# Nanobody substitutions against a PBSX family phage terminase large subunit

The target, from Bacillota, possibly one domain of the protein: MFDNIRLEEITKEQIFRFDNIRQGNDWGYAADPAAWARLYYDKTRRCVYLFGEIYSTGLSNRRLCEEVRKRRWEHPASTADSAEPKSIDECQSYGVPMRAAVKGPGSIETGIKFLQDLEAIIIDPRRCPNAAREFATYELERDQHGNFKSKYPDKNNHMIDAVRYAIESDIPRNSGWAISHDIKF

The starting nanobody: QVQLVESGGGLVQAGDSLRLSCAASGRTGSNDLDGWFRQALGKEREFVAVILGSGRFTYYTDSVKGRFTISRDNAKNTVYLQMNSLKPEDTAVYYCARYDIDIPDFLEPTEEEAYWGQGTQVTVSS

Modelled complex:
């Protein structure tokens, strides 16, 4: 699904120069991992550099926030999946700043298309092995005739979702047509 | 069960090229990795290069970038490592491996997480 993936080492020297760091996270339930992404978005070159990852099943909100604080990743505030407002409140009480993702109609499709249209998604596979795997293997499911289904899988997408949340504010809202005076209720 | 057989090793001089081959008994799935690893005398096995079965990416350890190229011939079920501009530091036993990308660290699979070949010796004299 993503043909713009590049696996590269991202050095500490590069990270110190990054001036537009973003963070996003997706909550884990049952067998689903909690996922946290720390990345740089180069808006001019339209490149994402993914250099920080937390990815773990069975991680309570307290333990997730402990991992964030051990790494000193409290800032910038993470954009979190808004389905869990109590989890956002809980993590804030542990000293980890967060804001809820602002979702709109078709936000998953729009976010994935935005990522596909980037010049590159650069992932450090030593720092972010699970993100590298997810972006490399994410495919639309096929029907019984071998044709791609239109449904986006909700499997092996946890780091992908975290990345979408991290850059949500940079995705142009397709609101030009949605807020056009020609669109009526 | 997959069997892997390496070939193409040998003794060469610094600056020479070699092409290693890894013949596999079964087809590569799209989420399978084929990797090359090496072990110098008295050292632990280290990652060299990896290619995903889908062809979506390759990755190389820093010391071989620009000199080594991993590739696959699906018709022959064979993975290659083209080794150019060889240095004495490249001297090692080279192993190919096949494993699922869905392991904790796909650049460092454990012995049990992968099928391994027998190894082929590459010796680069100065």
């Amino acid at each position: 699904m993503f043909d713009n993936i590049r696996l590269e080492e991202i050095t500490k020297e590069q990270i110190f120069r990054f001036d537009n760091i973003r963070q996003g996270n997706d909550w884990g339930y049952a067998a689903d991992p909690a996922a946290w992404a720390r990345l740089y978005y180069d808006k001019t070159r339209r490149c994402v550099y993914l250099f920080g990852e937390i990815y773990s099943t069975g991680l309570s909100n307290r333990r997730l926030c402990e991992e964030v604080r051990k790494r000193r990743w409290e800032h910038p505030a993470s954009t979190a999946d808004s389905a869990e407002p109590k989890s956002i409140d809980e993590c804030q009480s542990y000293g980890v700043p967060m804001r809820a993702a602002v979702k709109g109609p078709g936000s998953i499709e729009t976010g994935i298309k935005f990522l596909q249209d980037l010049e590159a998604i650069i992932i450090d596979p030593r720092r972010c092995p699970n993100a590298a795997r997810e972006f490399a293997t994410y495919e639309l499911e096929r029907d019984q005739h071998g044709n791609f289904k239109s449904k986006y899988p909700d499997k092996n997408n946890h780091m992908i979702d975290a990345v979408r949340y991290a850059i949500e504010s940079d995705i142009p809202r397709n609101s030009g047509w949605a807020i056009s005076h020609d669109i009526k209720f | 069960q997959v069997q892997l057989v390496e070939s193409g090793g040998g003794l060469v001089q610094a600056g020479d090229s070699l092409r290693l081959s890894c013949a596999a008994s079964g087809r590569t799935g799209s989420n399978d990795l084929d990797g090359w690893f090496r072990q110098a005398l008295g050292k632990e096995r280290e990652f060299v290069a990896v290619i995903l079965g889908s062809g979506r990416f390759t990755y190389y350890t820093d010391s071989v970038k620009g000199r080594f190229t991993i590739s696959r011939d699906n018709a022959k079920n064979t993975v290659y490592l083209q080794m150019n501009s060889l240095k004495p530091e490249d001297t090692a036993v080279y192993y190919c491996a096949r494993y699922d990308i869905d392991i904790p660290d796909f650049l460092e699979p454990t012995e049990e997480e992968a099928y391994w070949g027998q190894g082929t010796q590459v010796t680069v004299s100065s």

The target site comprises helical residues between Pro129 and Thr137, strand residues Leu7 and Glu8, and loop residues including Asp3, Pro125 and Glu139. All structures and binding outcomes here are computed, not measured.

Numbering is sequential along each chain. Each mutant is a nanobody built from and compared with the incumbent, the best design so far. Initially that is the starting sequence, which has no reliably modelled binding position.

## Threonine in place of Tyr59

Q: Is the target predicted to be bound less tightly with threonine in place of Tyr59?

A: Yes, less tightly. This CDR2 substitution trades an aromatic ring for a small polar group, but neither design docks convincingly, so contacts cannot explain the loss.

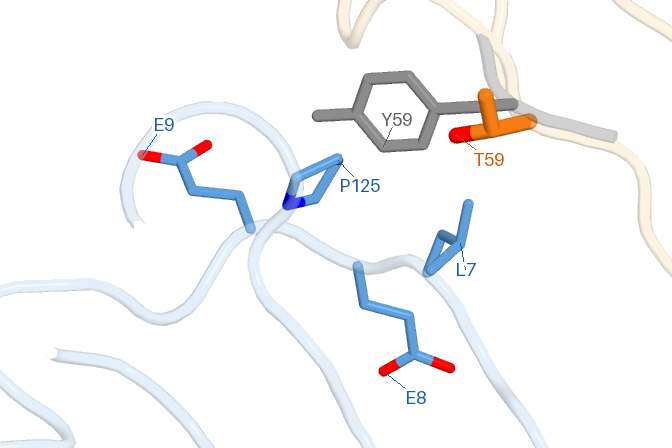
Threonine (orange) in place of Tyr59 (gray), with target Leu7, Glu8, Glu9 and Pro125 (blue). Only one of the repeated predictions is pictured each time, with dashes for its possible hydrogen bonds; only those that persist from model to model count as bonds in the text.

## Tryptophan in place of Pro104

Q: Does tryptophan in place of Pro104 make the binder stick better?

A: No, predicted binding worsens. Proline may help shape CDR3, though both placements are too uncertain to tell.

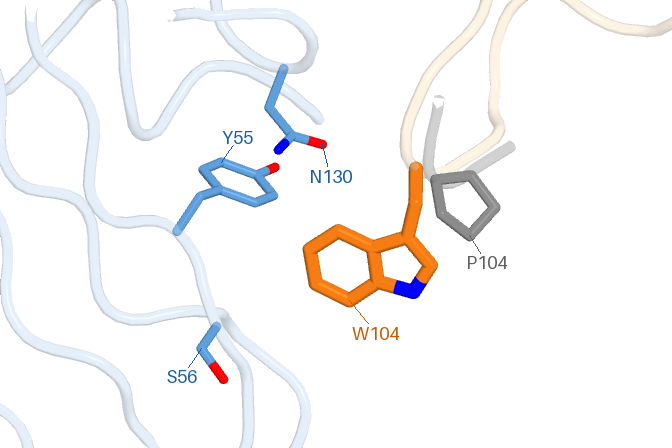
Tryptophan in place of Pro104, with target Tyr55, Ser56 and Asn130.

## Tryptophan in place of Phe57

Q: If only improvements are worth keeping, does tryptophan in place of Phe57 qualify?

A: It doesn't; predicted binding is about flat. A larger ring in CDR2 leaves the docking unresolved.

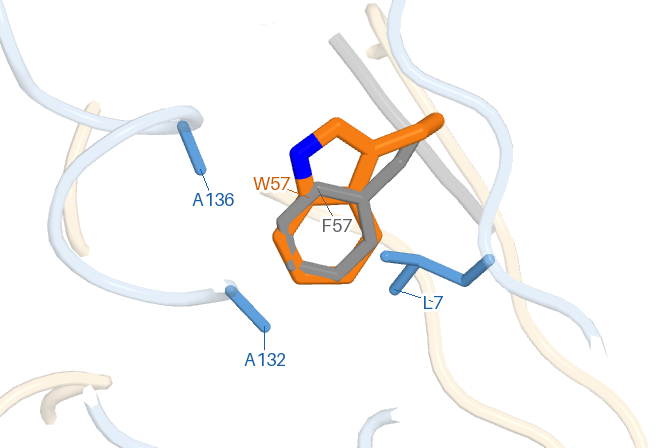
Tryptophan in place of Phe57, with target Leu7, Ala132 and Ala136.

## Aspartate in place of Leu107

Q: Where does the mutant with aspartate in place of Leu107 stand?

A: Behind the incumbent in predicted binding. A hydrophobic CDR3 side chain becomes charged, but there are no dependable contacts to compare.

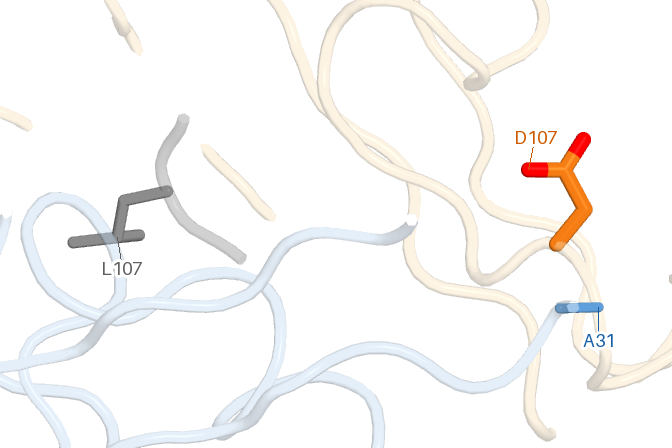
Aspartate in place of Leu107, with target Ala31 and the old binder laid onto the new pose.

## Arginine in place of Ser30

Q: What is the net effect of arginine in place of Ser30?

A: A predicted gain, making this the incumbent. The nanobody now docks credibly, with CDR1's Arg30 lying against target Glu139 and forming a salt bridge. Arginine's reach and positive charge, which serine lacks, probably anchor it there.

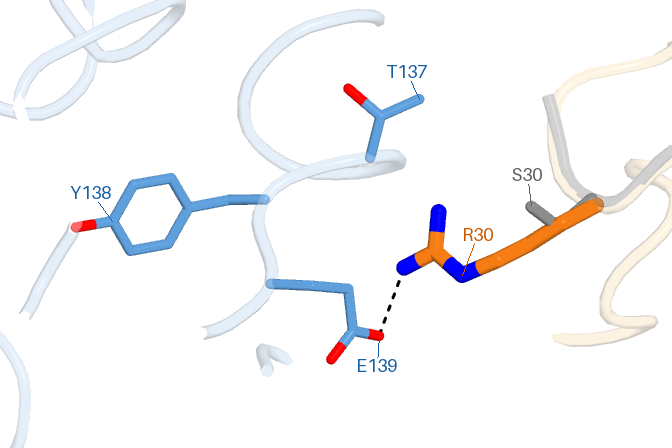
Arginine in place of Ser30, with target Thr137, Tyr138 and Glu139.

## Leucine in place of Ile101

Q: Is weaker binding expected with leucine in place of Ile101?

A: Yes, the prediction is weaker. Ile101 in CDR3 rests against target Arg133, whereas the mutant has no settled position. Leucine is equally large but branches differently, suggesting that shape matters.

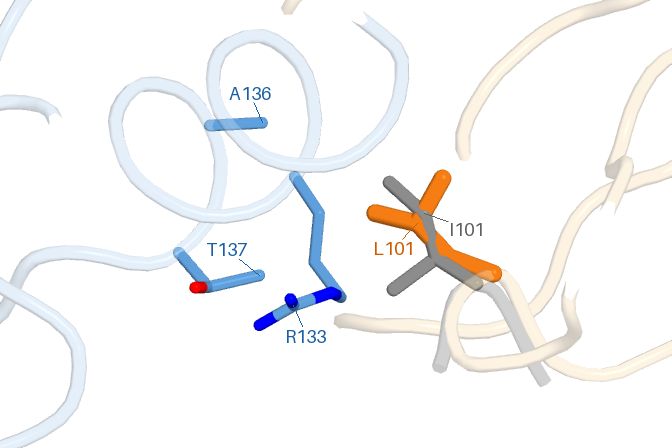
Leucine in place of Ile101, with target Arg133, Ala136 and Thr137.

## Substitutions at Ser54, Gly55, Phe57 and Ile103

Q: Does binding improve with threonine in place of Ser54, glutamate in place of Gly55, leucine in place of Phe57 and leucine in place of Ile103?

A: No, it is predicted to worsen, and the docking becomes uncertain. Of the four original residues, only Phe57 steadily touches the target, at Ile5, Leu7 and Ala136. This mutant cannot show which substitution is responsible.

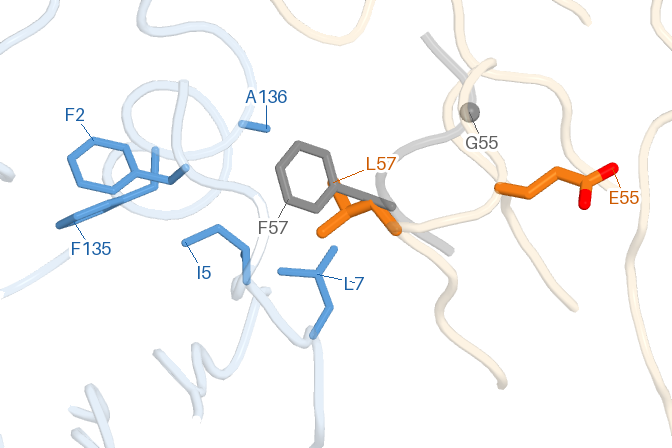
Leucine in place of Phe57 and glutamate in place of Gly55, with target Phe2, Ile5, Leu7 and Ala136.

## Tyrosine in place of Phe57

Q: Does tyrosine in place of Phe57 qualify as an improvement?

A: It doesn't; predicted binding drops sharply and no clear placement survives. The added hydroxyl may be poorly accommodated among the target's nonpolar Ile5, Leu7 and Ala136.

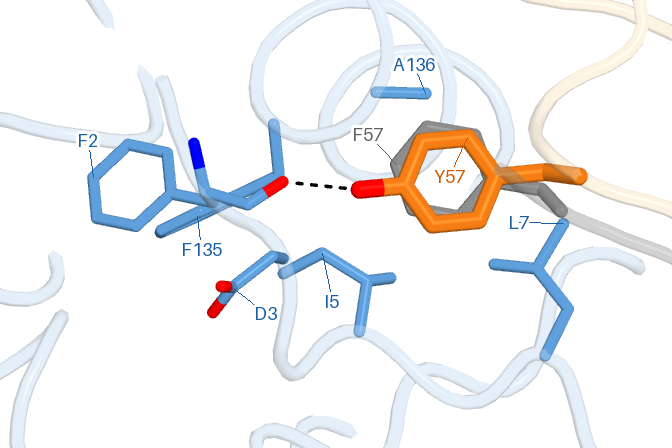
Tyrosine in place of Phe57, with target Ile5, Leu7 and Ala136.

## Leucine in place of Tyr59

Q: How does leucine in place of Tyr59 compare with the incumbent?

A: It is predicted to fall far behind. Tyr59 lies across target Leu7, Glu8 and Pro125, while the mutant docks unreliably. Leucine probably cannot cover this partly polar surface as tyrosine does.

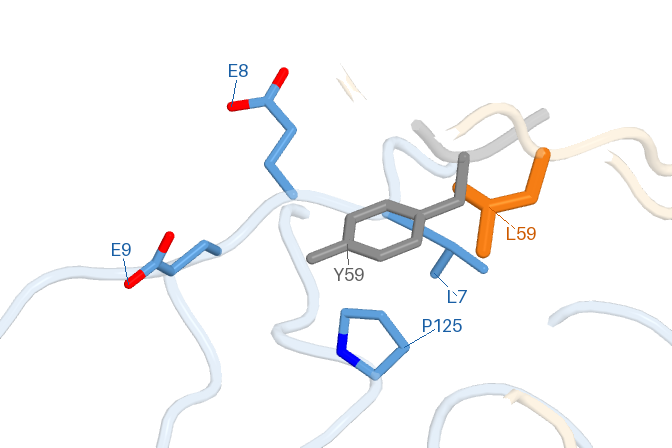
Leucine in place of Tyr59, with target Leu7, Glu8, Glu9 and Pro125.

## Alanine in place of Thr58

Q: What does alanine in place of Thr58 do to binding overall?

A: It brings a large predicted loss, with no dependable docking. Thr58 in CDR2 only grazes target Leu7, so contacts hardly explain this. Its branched side chain may support the local backbone.

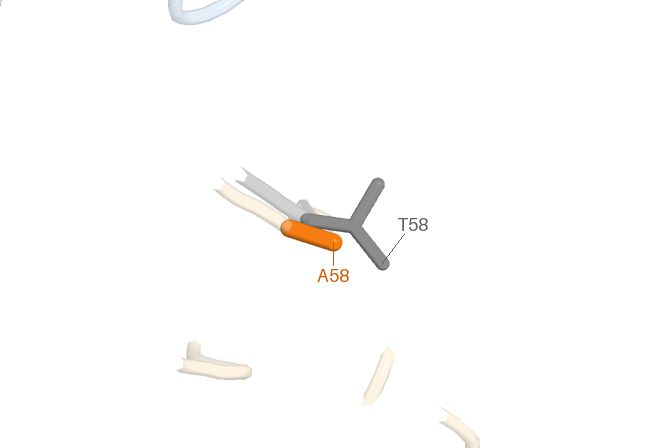
Alanine in place of Thr58, with no target residue close enough to draw.

## Substitutions at Arg30, Phe57, Tyr59 and Phe106

Q: Is binding expected to loosen with leucine in place of Arg30, leucine in place of Phe57, tryptophan in place of Tyr59 and glycine in place of Phe106?

A: Yes, greatly, in the model, and the placement turns uncertain. Leu30 cannot form the salt bridge to target Glu139, and glycine removes the CDR3 ring that meets target Pro125, Pro129 and Ala132. Two CDR2 contact residues also change, so blame cannot be apportioned.

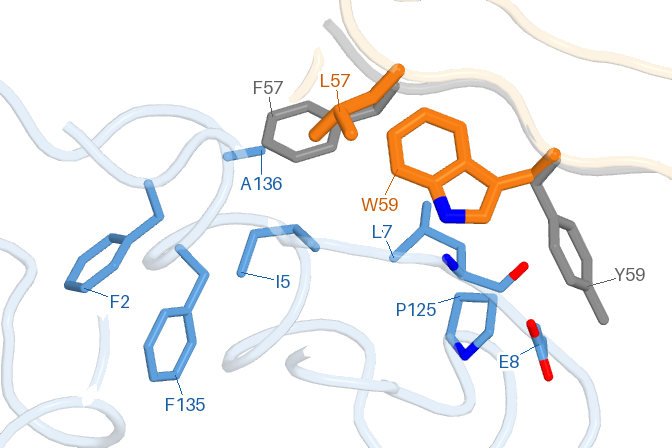
Tryptophan in place of Tyr59 and leucine in place of Phe57, laid onto the earlier design's pose, with target Ile5, Leu7, Glu8 and Pro125.

## Threonine in place of Ile101

Q: Does threonine in place of Ile101 strengthen the hold on the target?

A: No, predicted binding is far worse, with no settled docking. Threonine keeps isoleucine's branching but is smaller and polar. Together with the leucine result, this suggests that contact with target Arg133 needs both shape and hydrophobic bulk.

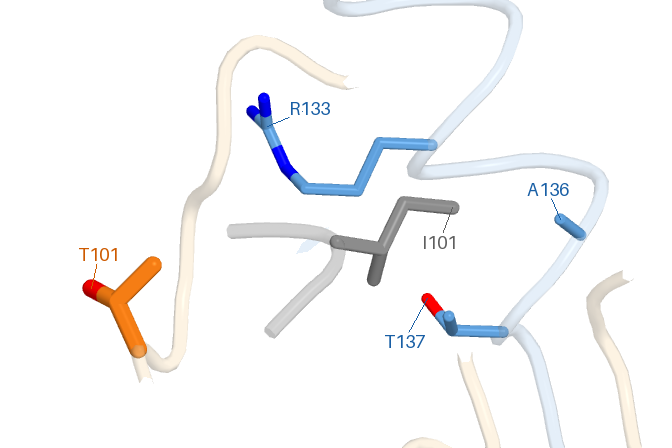
Threonine in place of Ile101, laid onto the earlier design's pose, with target Arg133, Ala136 and Thr137.

## Leucine in place of Phe57

Q: Does leucine in place of Phe57, on its own, make the cut?

A: It does; predicted binding rises greatly, and it becomes the incumbent. Leu57 keeps contact with target Ile5 and Leu7 but gives up Ala136. A smaller, flexible hydrophobic group may fit better than the rings tried here. The two earlier mutants containing Leu57 probably suffered from their other substitutions.

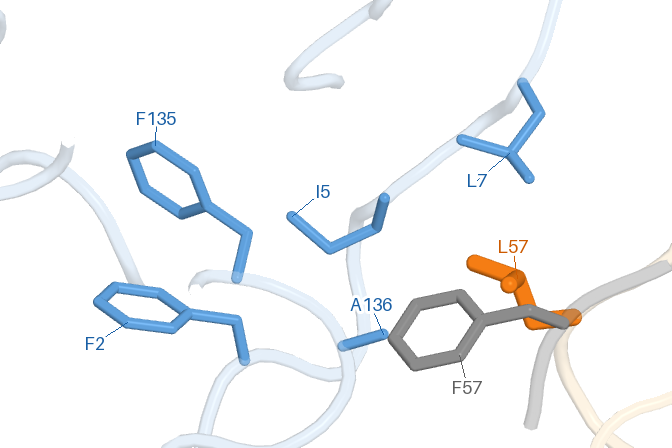
Leucine in place of Phe57, with target Ile5, Leu7 and Ala136.

## Substitutions at Thr58, Asp105, Phe106 and Glu108

Q: Where does the design stand with isoleucine in place of Thr58, asparagine in place of Asp105, tryptophan in place of Phe106 and aspartate in place of Glu108?

A: Ahead in predicted binding, so all four carry forward. Trp106 retains phenylalanine's contacts with target Pro125, Pro129 and Ala132, loses Leu7, and hydrogen-bonds to the Pro129 backbone, presumably through its ring NH. Ile58 still just brushes target Leu7, position 105 still has no steady partner, and Asp108 drops a faint contact with target Arg126.

Elsewhere, binder Arg56 gains a salt bridge to target Asp3, and Leu57 leaves target Ile5. The new bonds may help, but no substitution can be credited individually.

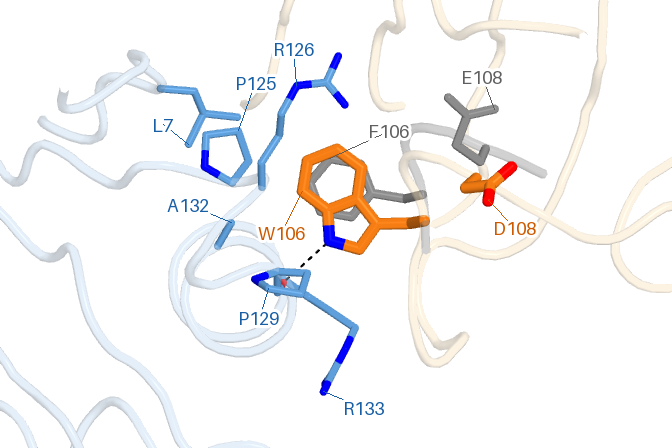
Tryptophan in place of Phe106 and aspartate in place of Glu108, with target Pro125, Arg126, Pro129 and Ala132.

## Serine in place of Asp100

Q: What net change follows serine in place of Asp100?

A: Essentially none is predicted, so the incumbent stays. Neither side chain at this CDR3 position steadily engages the target, which may explain the indifference.

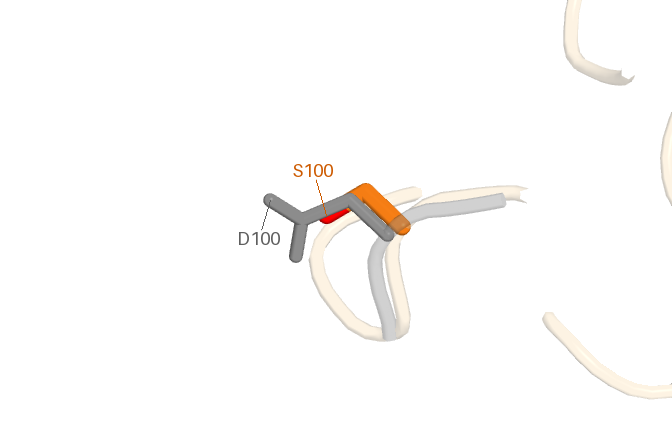
Serine in place of Asp100, with no target residue close enough to draw.

## What this target wants from a binder

The best design overall carries Arg30, Leu57, Ile58, Asn105, Trp106 and Asp108: QVQLVESGGGLVQAGDSLRLSCAASGRTGRNDLDGWFRQALGKEREFVAVILGSGRLIYYTDSVKGRFTISRDNAKNTVYLQMNSLKPEDTAVYYCARYDIDIPNWLDPTEEEAYWGQGTQVTVSS

Its predicted binding far exceeds the starting nanobody's, and its interface is modelled with moderate confidence.

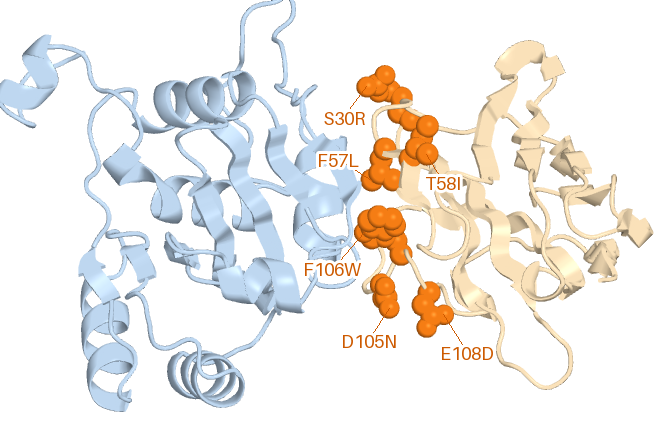
The final complex, with the target pale blue, the binder pale orange and substituted side chains as orange spheres.

The predictions favor complementary charges: binder Arg30 and Arg56 pair with target Glu139, Arg56 also with Asp3, and binder Asp102 with target Arg133. Binder Asp62 sits near the like-charged target Glu9, an untested possible liability.

They also favor well-fitted packing: compact, nonpolar Leu57 on target Leu7 and, in the final model, Ala136; aromatic Tyr59 across target Leu7, Glu8 and Pro125; and branched, hydrophobic Ile101 against target Arg133. Binder Trp106 and Leu107 cover the target surface around Pro125, with the tryptophan adding a backbone hydrogen bond.

The predictions argue against tyrosine at binder position 57, alanine at 58, losing the ring at 59, replacing Ile101 with leucine or threonine, tryptophan at 104 and aspartate at 107, though the last two rest on uncertain docking.